Target, 5-formyltetrahydrofolate cyclo-ligase from a Gammaproteobacteria bacterium: MIIENSKSELRKIGKNIRSKIDPFLREKYSHEINQYICTTDYFLNAENISFYLPMKDEVDVWPLIEKSWKLNKNVFVPSIRNNATLNFHKINRNTEYITNNLGLNEPINGERKSPTDLDVVITPLVVFDNYGNRIGMGGGYYDKTFAFLNGSNAPFKTKLIGVSFACQKVKNIKKDSWDVNLFQVITEKGPAY

Starting design, a 63-residue minibinder: MTDDEYMAMLANDPDFQEFLRRFRELMARERAQGNGGTAEEDRDLFRAFFRAYLRRKGYKPPQ

Predicted structure:
Amino acid sequence: MIIENSKSELRKIGKNIRSKIDPFLREKYSHEINQYICTTDYFLNAENISFYLPMKDEVDVWPLIEKSWKLNKNVFVPSIRNNATLNFHKINRNTEYITNNLGLNEPINGERKSPTDLDVVITPLVVFDNYGNRIGMGGGYYDKTFAFLNGSNAPFKTKLIGVSFACQKVKNIKKDSWDVNLFQVITEKGPAY
Amino acid sequence: MTDDEYMAMLANDPDFQEFLRRFRELMARERAQGNGGTAEEDRDLFRAFFRAYLRRKGYKPPQ
Repeated sequence: MIIENSKSELRKIGKNIRSKIDPFLREKYSHEINQYICTTDYFLNAENISFYLPMKDEVDVWPLIEKSWKLNKNVFVPSIRNNATLNFHKINRNTEYITNNLGLNEPINGERKSPTDLDVVITPLVVFDNYGNRIGMGGGYYDKTFAFLNGSNAPFKTKLIGVSFACQKVKNIKKDSWDVNLFQVITEKGPAY
Repeated sequence: MTDDEYMAMLANDPDFQEFLRRFRELMARERAQGNGGTAEEDRDLFRAFFRAYLRRKGYKPPQ
């Protein structure tokens, strides 16, 4: 039987490649990614910034979260809605989290923010290509939530910034019409898109 | 609690001693490959690693 969803195959490949990175090297690369993002205009100018809460094999963005708080930025993290979109909730150092049915940590409370009011969204991914395409965990949550970035000629301020290890790059990802492109992808080797 | 207070608390913890050994090993490999940093860069890297270690162990962030 031929698997018709090439994104599913690429997701498995990307997760496997990412899992093989030495944990100490992963932490070093995460530091380099966080340091680079701290120097960018979009980070320096962002008032409302969203992060994912990193899982074991992902880029560790906690230092950038803490830096954002030190710089008095409003920090948000996503929670999953039942319509396959994301809500964004403000977090602080005292925020409590609950693990949802997908194993993801979500904040219990927090002021909600519309996706259109976010300046920067630090976006997790499993694979990316040279064209701003990505594959995530498979629910299409970012594409649905940020669909307003497609097809609009009026500028929206929101920038989706992918963070990834360089080894997660693939040659080509089939783009669907509803897919939302990343503004940039940052790896330990610098911008990769 | 400060970074120094945490380090004093963990000084004889075998898990923390293994963390220190692995960090030193990484730094030695990076220097041997010509990828070593300045003293300040190395301190910043250690601080990042140490704070990640504390988070993974469930400690509150250093002050």

The site on the target comprises helix residues F24, L25, E27, K28, H31, W62, P63 and E66, plus loop residues D22 and D60. The starting binder meets it with helix 2 (F19, R22, F23, L26, E30) and helix 3 (L45, A48, F49, R51, A52, R55). Every structure here, and every gain or loss in binding, is a computational estimate rather than a measurement. Each step mutates the parent, meaning the best binder so far.

Step 1 swaps R22->S and A52->D into the starting design, which greatly impairs predicted binding. In the parent, R22 forms a salt bridge with target D22 and rests on target F24, while A52 lies against target E27. The variant cannot be placed reliably. Losing the bridge could hurt, as could putting an acid beside E27.

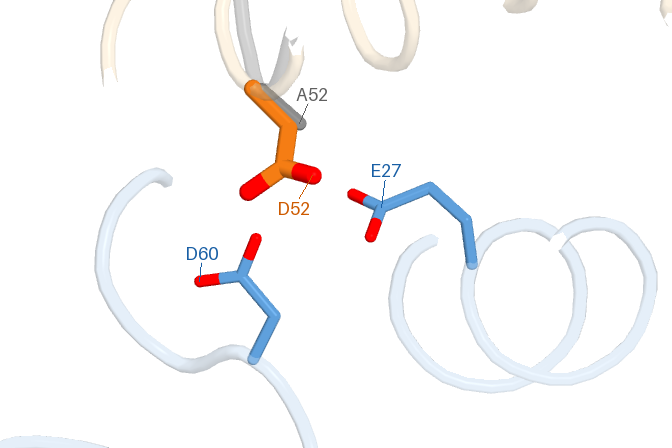
A52->D, overlaid on the parent's pose near target E27 and D60, with the old side chain gray, the new one orange and target residues blue. In every panel, a dashed line is a polar contact in that particular model; the discussion ignores those that don't recur across predictions.

In step 2, the F19->H, L45->Q variant's computed affinity falls far below the parent's. Binder F19 ordinarily contacts target F24, and L45 covers target K28 and H31. No dependable pose emerges. Both mutations put polar groups into hydrophobic contacts, so either may be responsible.

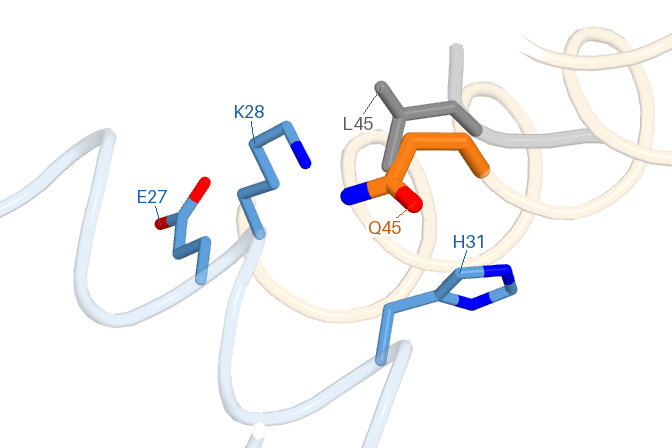
L45->Q beside target E27, K28 and H31.

With L45->Y, step 3, predicted recognition of the target improves over the parent. Tyrosine keeps leucine's contacts with target K28 and H31, and also reaches target E32, packing against it and forming a hydrogen bond. That extra reach probably explains the gain in this setting. The variant becomes the parent.

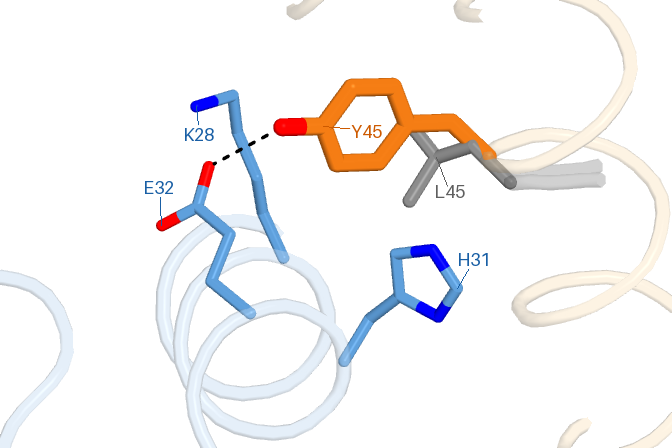
L45->Y beside target K28, H31 and E32.

Step 4 brings D44->E and A48->K to helix 3, and they sharply lower modelled affinity. Position 44 trades a glancing contact with target H31 for one with target K70, and position 48 leaves H31 for target P63. Binder R51 and R56 gain contacts with target E66 and P23 respectively, but binder E30 and Y45 both let go of target K28. The binder appears to shift at the expense of its hold on K28.

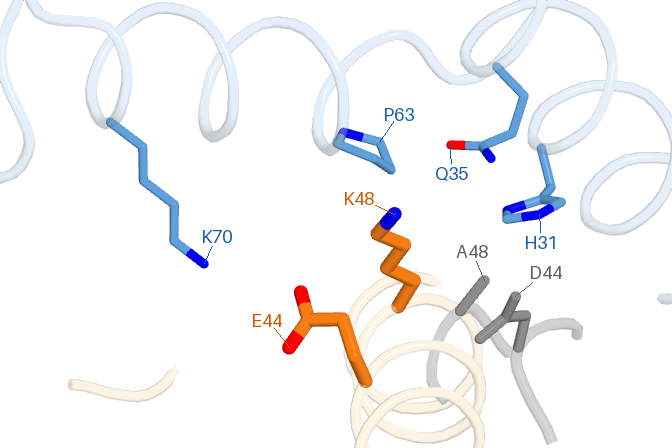
A48->K and D44->E with target H31, Q35, P63 and K70.

Introduced in step 5, R22->Q and F23->L severely weaken predicted binding. Both new side chains still meet target F24, but the salt bridge to target D22 is gone and binder L26 loses target K28. The missing charge and the missing ring may each contribute.

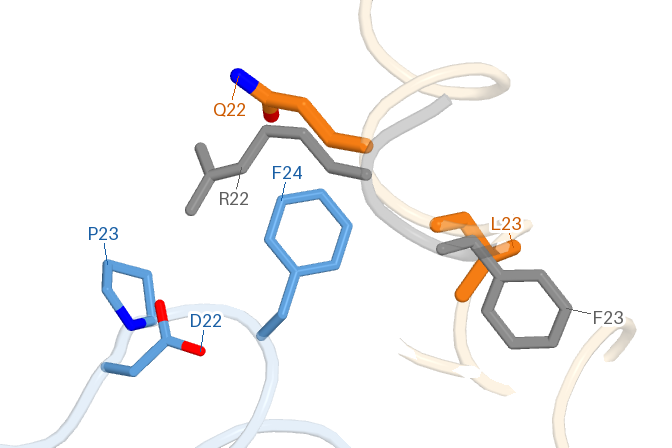
R22->Q and F23->L near target D22, P23 and F24.

In step 6, the L26->Y variant's affinity declines steeply in silico. Leucine lies against target F24 and K28, and tyrosine adds target L25. Elsewhere, binder E30 stops packing against K28, Y45 stops packing against target E32, and R56 loses the salt bridge it makes to target E27 in the parent. Accommodating the hydroxyl-bearing ring may disturb the surrounding interface.

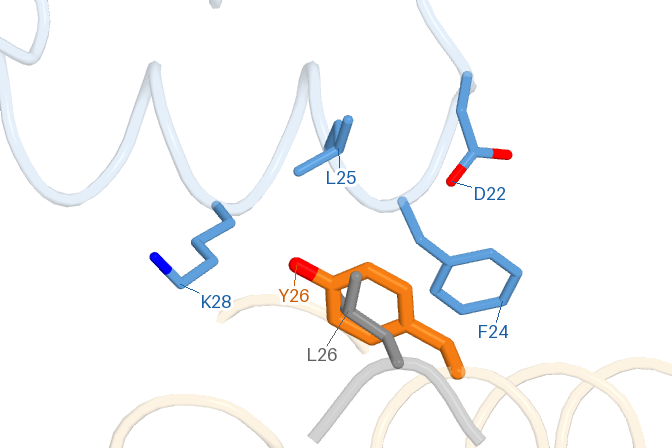
L26->Y among target D22, F24, L25 and K28.

With R22->Y and A48->L, step 7, modelled recognition is much poorer than in the parent. Tyrosine cannot reproduce arginine's salt bridge to target D22, and leucine adds bulk where alanine fits against target H31. Both are plausible causes, though the variant has no trustworthy pose to check them against.

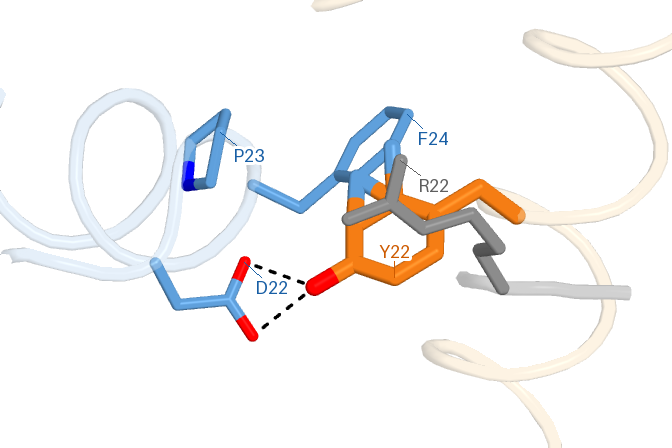
R22->Y near target D22, P23 and F24.

Step 8 makes Y45->L and the loop mutation P61->V, which together lower predicted affinity. Leucine retains target K28 and H31 but gives up target E32, while position 61 only grazes target E66 before and after. Binder Q63 picks up target R93, and binder R56 loses its bridge to target E27. The decline is consistent with undoing step 3, although valine may contribute.

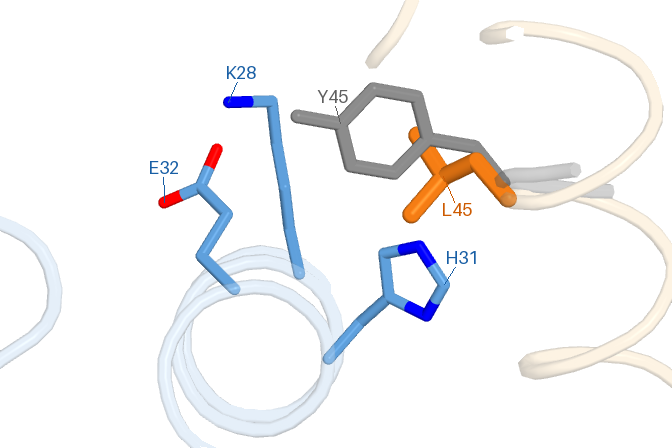
Y45->L beside target K28, H31 and E32.

Placed in the parent in step 9, E30->S strongly impairs computed binding. Glutamate both packs against target K28 and pairs with its charge, whereas the short, neutral serine hardly reaches it. The bridge from binder R56 to target E27 also disappears. This single mutation suggests that an acidic partner for K28 matters.

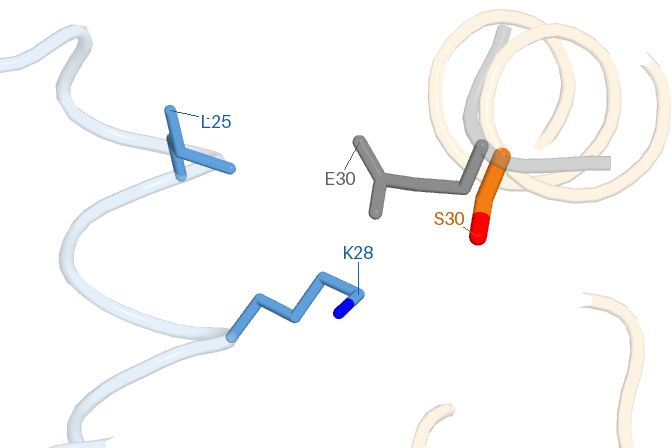
E30->S near target L25 and K28.

In step 10, the E30->K, A48->L variant's expected affinity drops far below the parent's, and its placement is uncertain. Lysine puts a positive charge where the parent pairs with target K28, so repulsion is likely. Leucine may also crowd target H31, against which alanine sits.

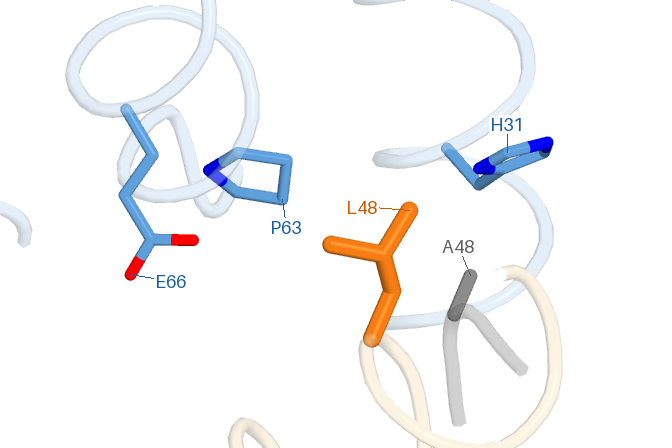
A48->L with target H31, P63 and E66.

With F49->A and R55->E, step 11, predicted recognition is far poorer. In the parent, F49 spans target F24, E27 and K28, while R55 bridges to target D60 and leans on target W62. The variant yields no convincing complex. It removes a central ring and reverses a charge facing an acidic patch, and the two effects cannot be separated.

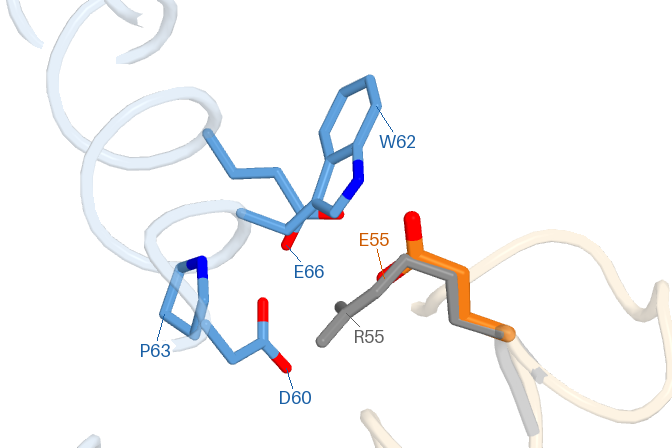
R55->E, overlaid on the parent's pose, with target D60, W62, P63 and E66.

Step 12 applies R51->Q and R56->A, which greatly reduce modelled affinity and leave the pose unresolved. Binder R51 sits near the like charge of target K70, so neutralizing it might seem helpful, but alanine cannot keep R56's salt bridge to target E27. That loss, or less positive charge near the site's acids, may outweigh any relief.

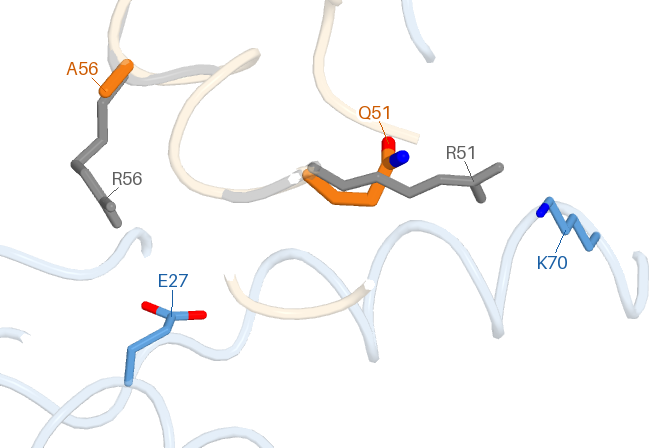
R56->A and R51->Q, overlaid on the parent's pose, with target E27 and K70.

Swapped into helix 2 in step 13, R22->L and L26->V badly impair predicted binding. Both positions keep touching target F24, but 22 loses its bridge to target D22 and 26 no longer reaches target K28. A new contact between binder E30 and target L25 evidently does not compensate. Valine's low helix propensity may add to the cost.

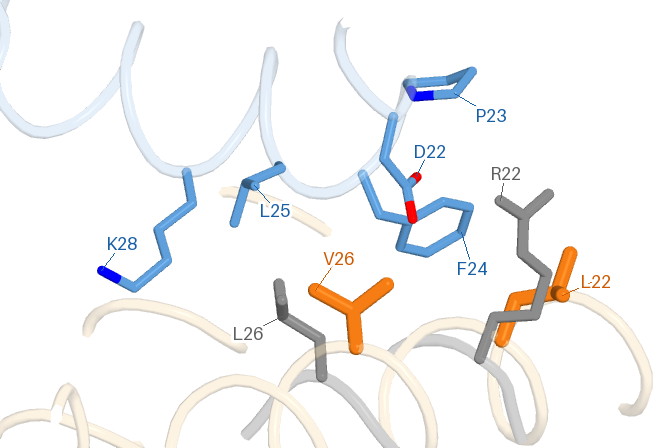
L26->V and R22->L with target D22, P23, F24, L25 and K28.

In step 14, the L26->F, R56->K variant's computed affinity improves over the parent's. Phenylalanine holds target F24 and K28 and adds target L25. Lysine only brushes target E27, where arginine makes a salt bridge, and binder P61 settles against target E66. A ring that reaches L25 without tyrosine's hydroxyl is a plausible benefit, but neither mutation is tested alone. Both are carried forward.

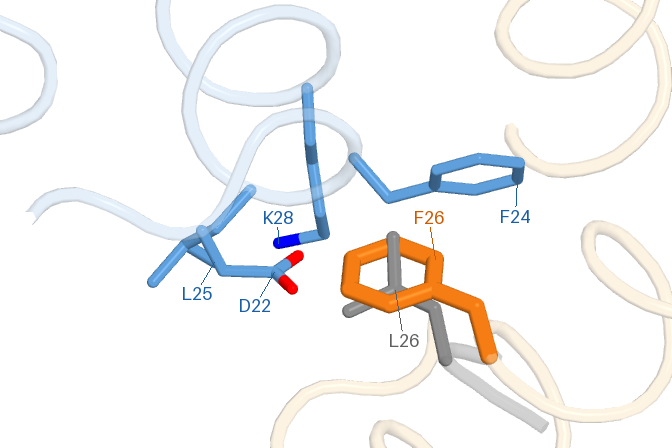
L26->F among target D22, F24, L25 and K28.

With F19->D and F49->V, step 15, modelled recognition is much weaker than in the parent. Aspartate keeps little of F19's contact with target F24. Valine still meets F24 but loses target E27 and K28, while binder loop residue N35 gains a backbone hydrogen bond to K28. A charge beside F24 and thinner packing around it are both possible causes.

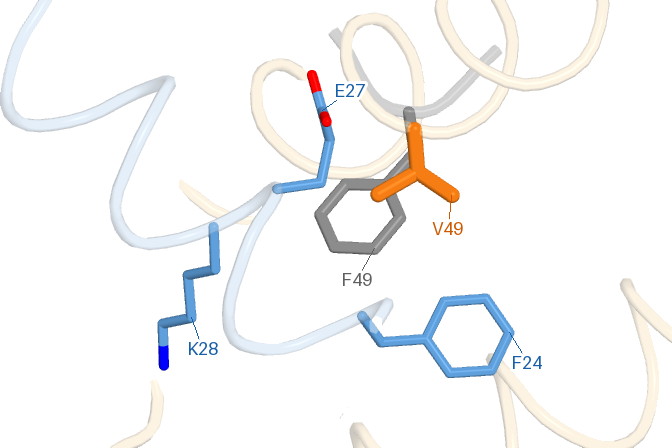
F49->V near target F24, E27 and K28.

Step 16 combines Y45->L with F49->I, and the pair raises predicted affinity. Leucine keeps target K28 and H31 but loses the packing and hydrogen bond with target E32. Isoleucine keeps target F24 and E27 but releases K28, which gains a backbone hydrogen bond with binder N35. The contacts do not readily explain the gain, since Y45->L is part of a loss in step 8 and the N35 bond also appears in step 15. The two smaller side chains may fit better together. Both are kept.

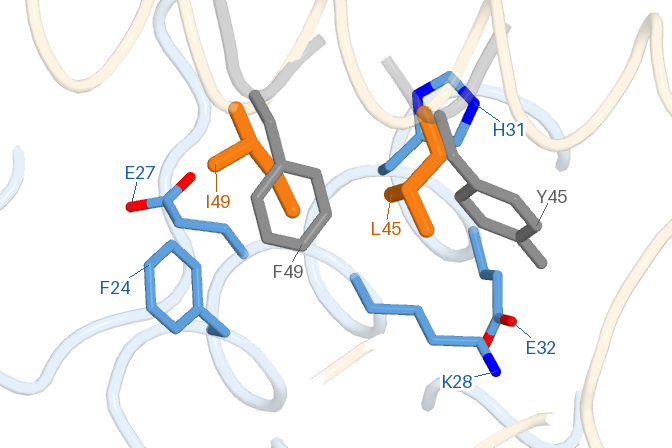
Y45->L and F49->I with target F24, E27, K28, H31 and E32.

The best design carries L26->F, F49->I and R56->K, with position 45 back at leucine, and is predicted to bind far better than the start: MTDDEYMAMLANDPDFQEFLRRFREFMARERAQGNGGTAEEDRDLFRAIFRAYLRKKGYKPPQ

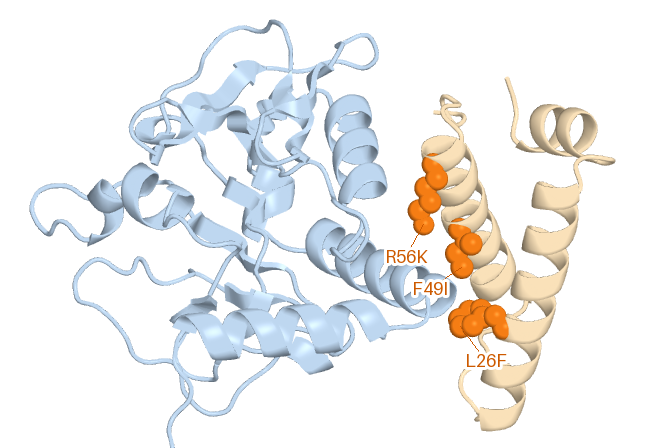
The final complex, with the target pale blue, the binder pale orange and side chains that differ from the start as orange spheres.

The final interface is modelled with confidence, and the predictions favor a hydrophobic cluster around target F24, built from binder F19, F23, F26 and I49. At 26 they favor phenylalanine, which also reaches target L25 and K28. At 45, over target K28 and H31, the preference seems to depend on context: tyrosine does better alongside F49, while the best design pairs leucine with I49. Small alanines remain at 48 and 52, against target H31 and E27.

Around this core, the predictions favor complementary charges. Binder E30 pairs with target K28, which also has the backbone hydrogen bond with N35. R55 bridges to target D60 and E66 while resting on target W62, and K56 bridges to target E27 in the final model. Arginine also looks worth keeping at 22, although its final contact is with target F24 alone, because every variant replacing it fares much worse, always alongside another mutation.

The clearest things to avoid are tyrosine at 26 and serine in place of the acid at 30, each tested alone. Paired mutations also argue, less directly, against polar residues at 19, larger side chains at 48, alanine or valine at 49, and acids at 52 or 55.